A leucine in one of the target's helices lies at the heart of this site, with the binder's CDR2 loop gathered around it. The target is a polymerase beta nucleotidyltransferase domain-containing protein from Lachnospiraceae, possibly just one domain of it, and the binder is a nanobody. All structures and outcomes here reflect how a prediction model sees the interface, and none comes from the lab.

Target: MRTMQLSELQLPERFAKKLRQDMTYLLSYKDIEIKQIILFGSCARGDCKVTSDLDILLITKESIQRQIRGDIASELEEELDQVRTDVVFYSEPIFEQSDSLFIKQVRKDGIIIYNQEGDGGEYHATK

Starting nanobody: QVQLQESGGGLVQPGGSLRLSCAASGRTSSVVATSWFRQAPGKEREFVAVAVFLRDFIFYADSVQGRFTVSRDDAKNTVYLQMNSLKPEDTAVYYCAIYIMTPGKGLKEYWGQGTQVTVSA

Here is the predicted structure of the unmutated complex.
Amino acid sequence: MRTMQLSELQLPERFAKKLRQDMTYLLSYKDIEIKQIILFGSCARGDCKVTSDLDILLITKESIQRQIRGDIASELEEELDQVRTDVVFYSEPIFEQSDSLFIKQVRKDGIIIYNQEGDGGEYHATK
Amino acid sequence: QVQLQESGGGLVQPGGSLRLSCAASGRTSSVVATSWFRQAPGKEREFVAVAVFLRDFIFYADSVQGRFTVSRDDAKNTVYLQMNSLKPEDTAVYYCAIYIMTPGKGLKEYWGQGTQVTVSA
Repeated sequence: MRTMQLSELQLPERFAKKLRQDMTYLLSYKDIEIKQIILFGSCARGDCKVTSDLDILLITKESIQRQIRGDIASELEEELDQVRTDVVFYSEPIFEQSDSLFIKQVRKDGIIIYNQEGDGGEYHATK
Repeated sequence: QVQLQESGGGLVQPGGSLRLSCAASGRTSSVVATSWFRQAPGKEREFVAVAVFLRDFIFYADSVQGRFTVSRDDAKNTVYLQMNSLKPEDTAVYYCAIYIMTPGKGLKEYWGQGTQVTVSA
């Protein structure tokens, strides 16, 4: 699975704009430990259509509370220039041991757009 | 209430450098991220850079990658945009924005009034 910076993604501008907003929101969210954010689906395959959604997989150290998942999903579903984002939640242990068709497809076509191991931030204590 | 003051703009020759500052005042303890945008006459505002403080995550627009650098004062009241190897196409009004996470309301965006950067021979 490839790792790419947001500037390296060749997305149509309205999708790039929405994704930047999503990443700013997610990476600013206190009280969750984000391990990876993975772009998947049509936009990760380079097949963004006018009607496409962004699809992301949010991988956290541990499962997060239903209320927090609801808040995040609701924020990402808000449209920006007619683009909305669907989020799927996994804890790191479940993601690593999963052999589902969905996760196999994500491992094949997904793009890591955030990885905590590359993050030097003090708050995450990942140095 | 948060107020922003950009400064550091001016006239510079191609190849030159400028350092923009964005000073925040008011309720600054809850600022979680900052960004820079620019707008040339007759064009839409375009993204330049964003820095997310909680995770020390920074990324840049393709057009400025390797030439521009975002940094901040450790006091968290001032963010900088160092602009090197300036080109005429960098001419624009530069805006800083800050982001505040509000529980239940998500991310709130506040804009400065802008500072003019002109790159001309």

Residues are numbered sequentially along each chain, with no antibody numbering scheme. The central leucine is target Leu27, approached by binder Val52, Arg55 and Phe57. Nearby, CDR3 rests on target Thr24, Tyr25, Ser28 and Tyr29. Each mutant carries a swap in the binder and is compared with the template, the best design so far.

## Mutant 1: L54R

What happens when Leu54 in CDR2 becomes a long, positive arginine?

Result: The modelled interaction gets weaker, and the template stands. Leu54 rests against target Ser28, whereas arginine leaves that residue and lies against target Lys30. Giving up a nonpolar contact while bringing like charges together is a plausible cause.

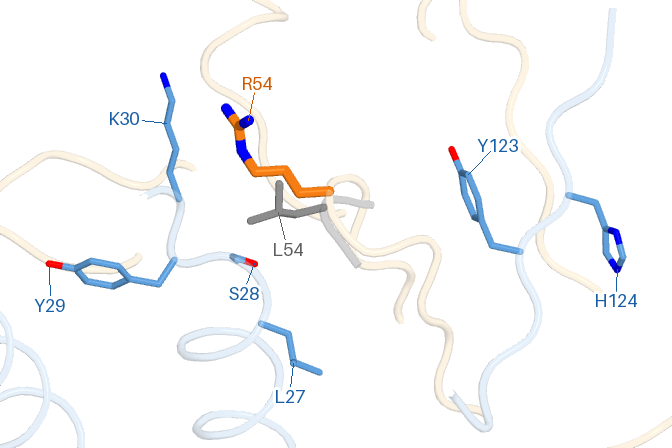
L54R near target Ser28 and Lys30, with the old side chain in gray, the new one in orange and target residues in blue. The close-ups each come from a single predicted structure, whose polar contacts are dashed; the text goes by what most predictions agree on, which may be fewer bonds.

## Mutant 2: D56S

Does it matter if CDR2's Asp56 trades its negative charge for a small hydroxyl?

Result: Predicted affinity holds about level, so the swap is set aside. Asp56 has no lasting contact with the target, and serine only grazes target Asp119. There seems to be little at stake for either side chain.

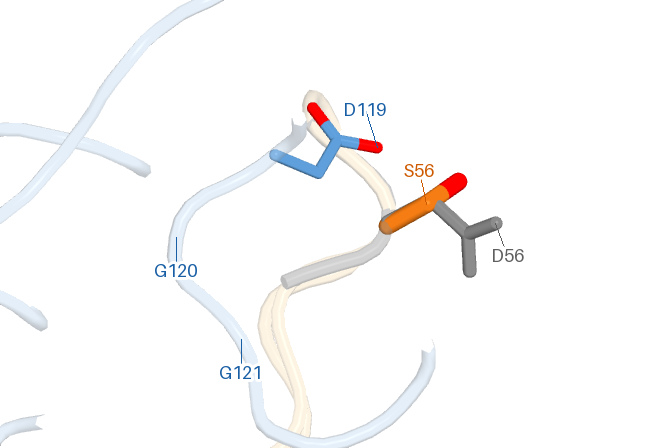
D56S beside target Asp119, Gly120 and Gly121.

## Mutant 3: L54K

How does lysine fare in place of Leu54?

Result: This mutant is inferior by the score and is dropped. Lysine leaves target Ser28, lies against target Lys30 and hydrogen-bonds to the backbone of target Tyr29 and Lys30. Meanwhile, binder Arg55 loses its own bond to that Tyr29 backbone. As with arginine, a positive charge may be poorly suited to this spot, even with new hydrogen bonds.

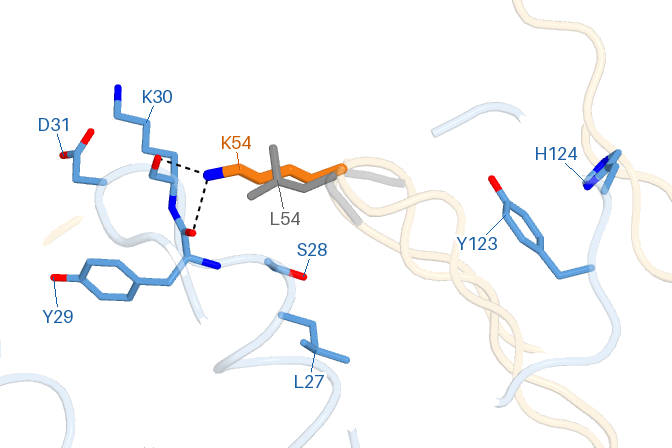
L54K with the target stretch from Leu27 to Asp31.

## Mutant 4: L54F

What does an aromatic ring do at position 54?

Result: The swap is predicted to be harmless but no gain, and Leu54 stays. Phenylalanine keeps the contact with target Ser28 and extends over target Tyr29 and Lys30. However, binder Val52 loses touch with target Thr24 and Ser28, so the wider coverage may be offset next door.

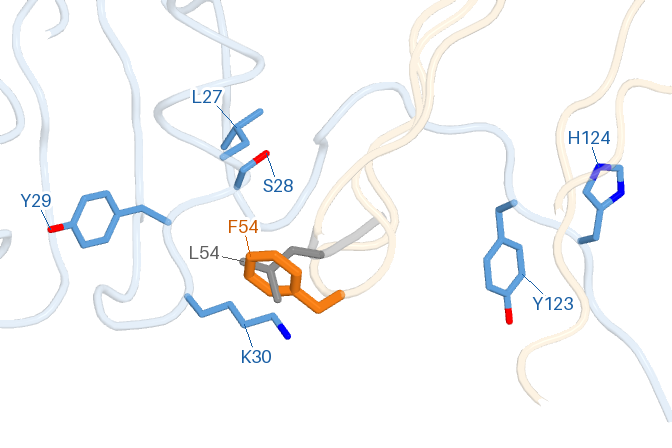
L54F alongside target Ser28, Tyr29 and Lys30.

## Mutant 5: V52I

What comes of adding one carbon to Val52 in CDR2?

Result: Predicted affinity rises, and V52I enters the template. Isoleucine meets the same target residues as valine: Thr24, Leu27 and Ser28. With the partners unchanged, the likely explanation is that the larger nonpolar side chain fills the space against this helix more snugly.

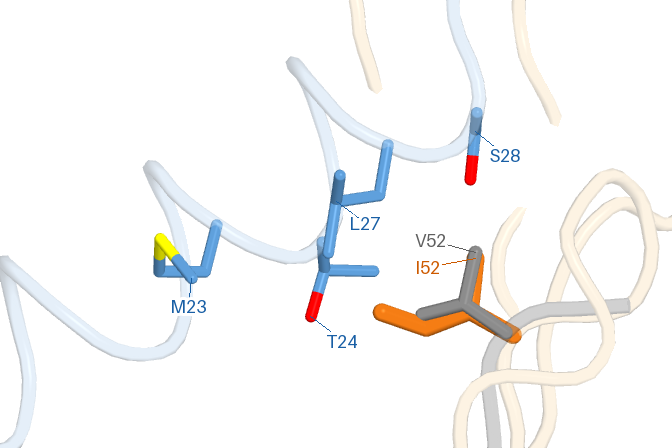
V52I facing target Thr24, Leu27 and Ser28.

## Mutant 6: L107M

How does a flexible methionine compare with Leu107 in CDR3?

Result: By the model, the mutant is about as likely to bind as the template, which keeps leucine. Both side chains cover target Thr24 and Tyr25. Methionine also reaches target Gln21, and its backbone hydrogen-bonds to target Glu75. Elsewhere, binder Asp62 bonds to target Ser7 and binder Met101 meets target Tyr29. These additions bring no clear advantage.

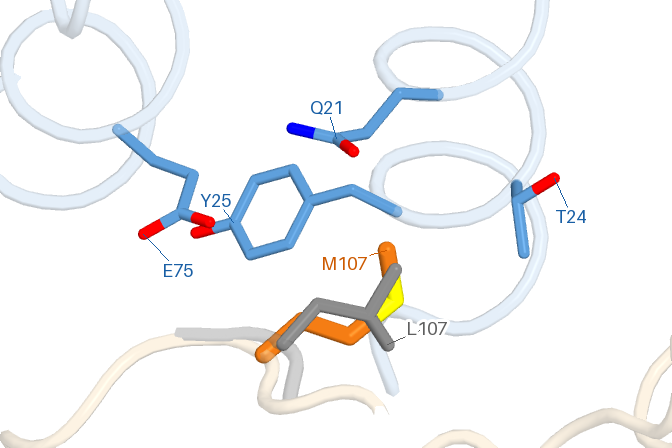
L107M among target Gln21, Thr24, Tyr25 and Glu75.

## Mutant 7: F57Q

What if the ring of Phe57 in CDR2 gives way to a polar glutamine?

Result: The modelled interaction is essentially unchanged, and the swap is not kept. Glutamine still touches target Leu27 and Tyr114 but lets go of target Tyr123. Binder Phe59 exchanges its contact with target Arg20 for target Met23 and Leu27. The ring at 57 appears dispensable, perhaps because this neighbour can take up the slack.

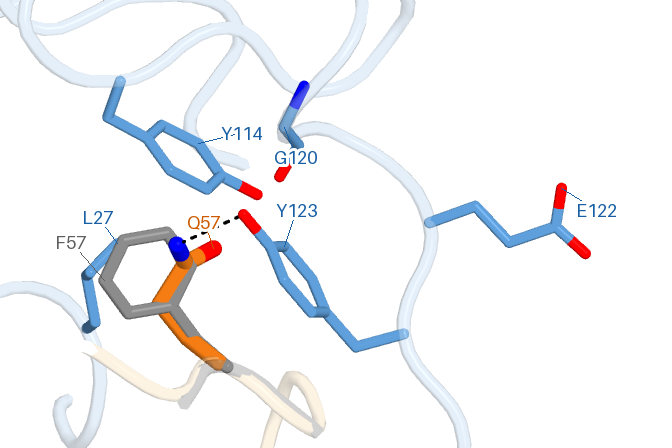
F57Q near target Leu27, Tyr114 and Tyr123.

## Mutant 8: R55K

What follows when Arg55 in CDR2 becomes lysine, which has the same charge?

Result: The two designs are about level by the score, so arginine remains. Arg55 hydrogen-bonds to the backbone of target Leu27, Tyr29 and Ile32 and leans on target Leu27 and Ile34. Lysine retains only the side-on contact with Leu27, and binder Ile52 loses target Ser28. The contacts do not explain why these losses cost so little.

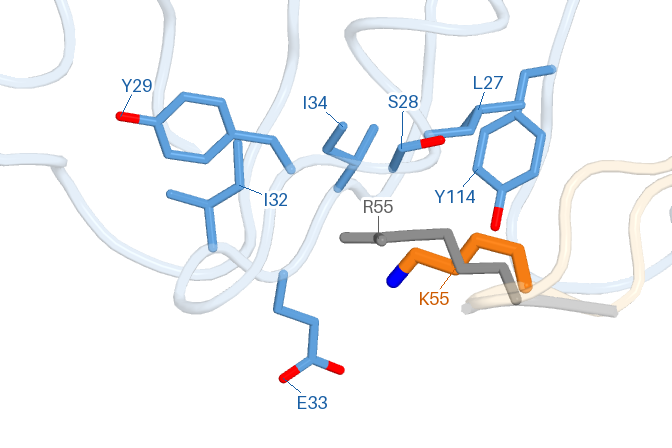
R55K with target Leu27, Tyr29, Ile32 and Ile34.

## Mutant 9: L54I

Does it matter if Leu54 becomes its isomer, isoleucine?

Result: Predicted affinity falls, and the template keeps Leu54. In this template leucine touches target Ser28 and Lys30, and so does isoleucine, while binder Met101 gains target Tyr29. The contacts offer no reason for the drop. Possibly a branch so close to the backbone suits the loop less well, since leucine and phenylalanine both branch farther out.

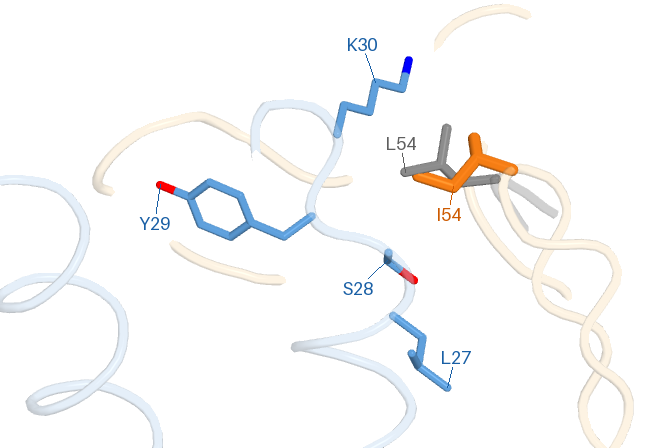
L54I next to target Ser28 and Lys30.

## Mutant 10: G106R

What happens when Gly106 in CDR3 acquires an arginine side chain?

Result: The modelled interaction gets stronger, and G106R joins V52I in the template. Glycine merely brushes target Tyr25 and Glu75, while arginine forms salt bridges with target Glu75 and Glu78. Binder Lys105 also settles against target Tyr29 and Asp71, its backbone hydrogen-bonding to target Tyr25. The gain probably comes from matching an acidic patch with a positive charge, helped by the better seating of the neighbouring residue.

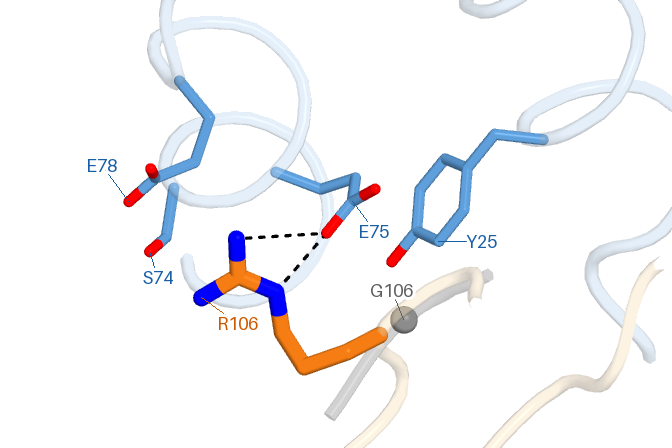
G106R with target Tyr25, Glu75 and Glu78.

## Mutant 11: D56N

How does the neutral amide asparagine compare with Asp56?

Result: Predicted affinity hardly moves, and Asp56 stays. Aspartate now skims target Gly121, whereas asparagine rests on target Tyr123. Together with the serine mutant, this suggests that neither the charge at 56 nor its contacts with the target's tail count for much.

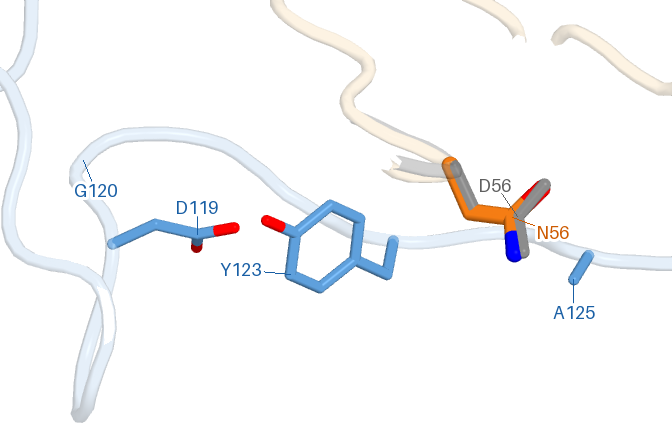
D56N near target Asp119, Gly120 and Tyr123.

## Mutant 12: I52S

What does a small, polar serine do in place of Ile52?

Result: The mutant is less likely to bind, by the model, and Ile52 is retained. Serine still touches target Leu27 and makes hydrogen bonds to its backbone and to target Ser28, but it gives up isoleucine's close fit against target Thr24 and Ser28. Binder Phe57 picks up target Leu6 and Met23. The order of isoleucine, then valine, then serine suggests that nonpolar bulk is worth more here than hydrogen bonds.

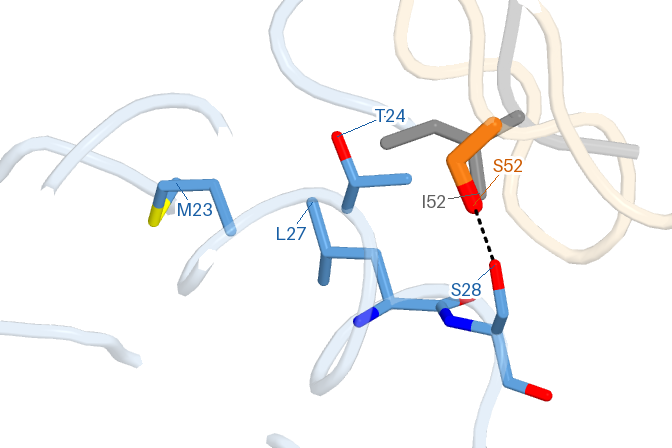
I52S against target Thr24, Leu27 and Ser28.

## Mutant 13: F57V

How does a compact valine fare in place of Phe57?

Result: The swap is predicted to be helpful, and F57V is carried forward with V52I and G106R. Valine keeps target Leu27 but no longer reaches target Tyr114. Binder Arg106 loses its close packing with target Glu75, though the salt bridge persists. These losses do not explain a gain. One possibility is that a short side chain sits more comfortably here than either phenylalanine or glutamine.

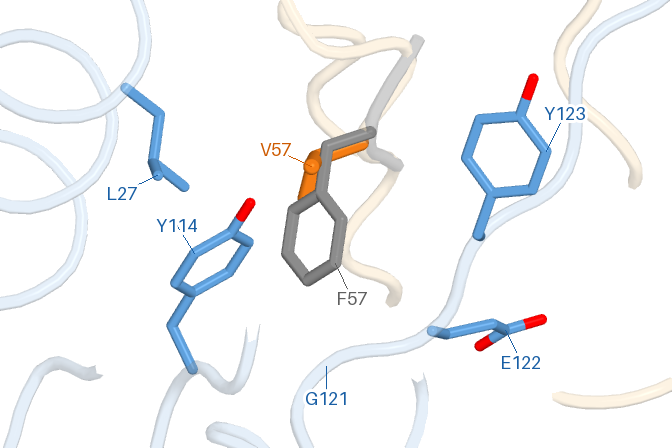
F57V with target Leu27, Tyr114 and Tyr123.

## Mutant 14: R55H

What if Arg55 becomes a shorter, mostly neutral histidine?

Result: By the model, binding is about as likely as before, and the template is unchanged. Histidine loses arginine's bonds to the target backbone and its contact with target Ile34, only grazing target Leu27 and His124. Binder Val57 also parts from target Leu27, while binder Arg106 again fits against target Glu75. As with lysine, the prediction seems to depend little on Arg55's elaborate network.

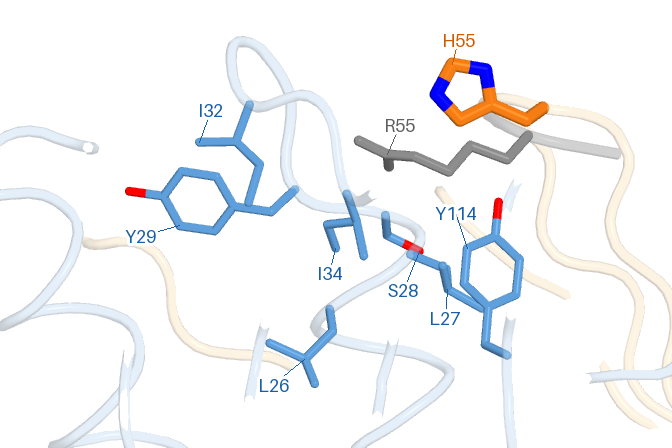
R55H beside target Leu27, Tyr29, Ile32 and Ile34.

## Mutant 15: S30N

Does changing Ser30 in CDR1 to asparagine have an effect?

Result: The swap is predicted to be neutral and is not adopted. Neither side chain keeps up any contact with the target, so a mild polar exchange presumably has little to act on.

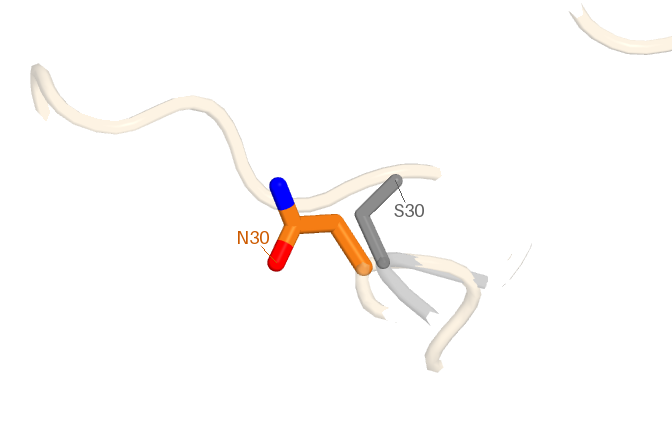
S30N, with no target residue close enough to be drawn.

## What this target wants

The best design combines V52I, F57V and G106R. It is far superior to the starting nanobody by the score, and its interface is predicted with confidence.

Final nanobody: QVQLQESGGGLVQPGGSLRLSCAASGRTSSVVATSWFRQAPGKEREFVAVAIFLRDVIFYADSVQGRFTVSRDDAKNTVYLQMNSLKPEDTAVYYCAIYIMTPGKRLKEYWGQGTQVTVSA

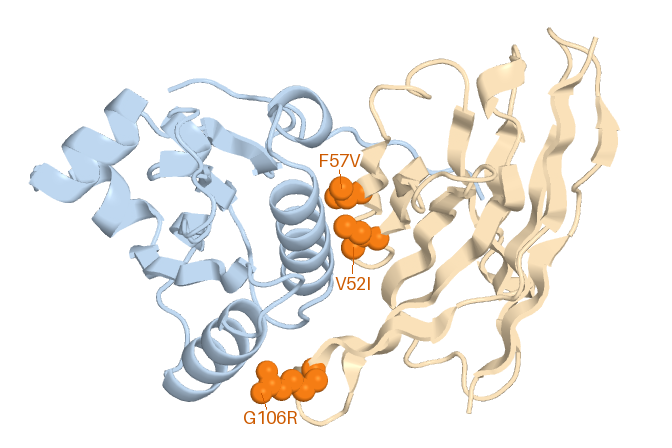
The whole final complex, with the target in pale blue, the binder in pale orange and side chains that differ from the start as orange spheres.

The predictions favor nonpolar cover for the target helix around Thr24, Tyr25, Leu27 and Ser28. In the binder, that means isoleucine at 52, a compact valine at 57, leucine or phenylalanine at 54, and leucine or methionine at 107. Binder Val32, Phe47, Phe59, Tyr99 and Met101 add to this surface, and Ile58 meets the target's tail at Glu122 and His124, but none of them is varied, so their importance is untested.

The predictions also favor arginine at binder position 106, paired with target Glu75 and Glu78, with binder Lys105 alongside near target Asp71. Binder positions 30, 55 and 56 tolerate the replacements tried.

By the model, the things to avoid are a positive side chain at binder position 54, beside target Lys30, isoleucine at that same position, and a small polar residue at 52. Extra contacts alone are a poor guide: new hydrogen bonds at 52 and 54 accompany lower predicted affinity, while the shorter side chain at 57 raises it.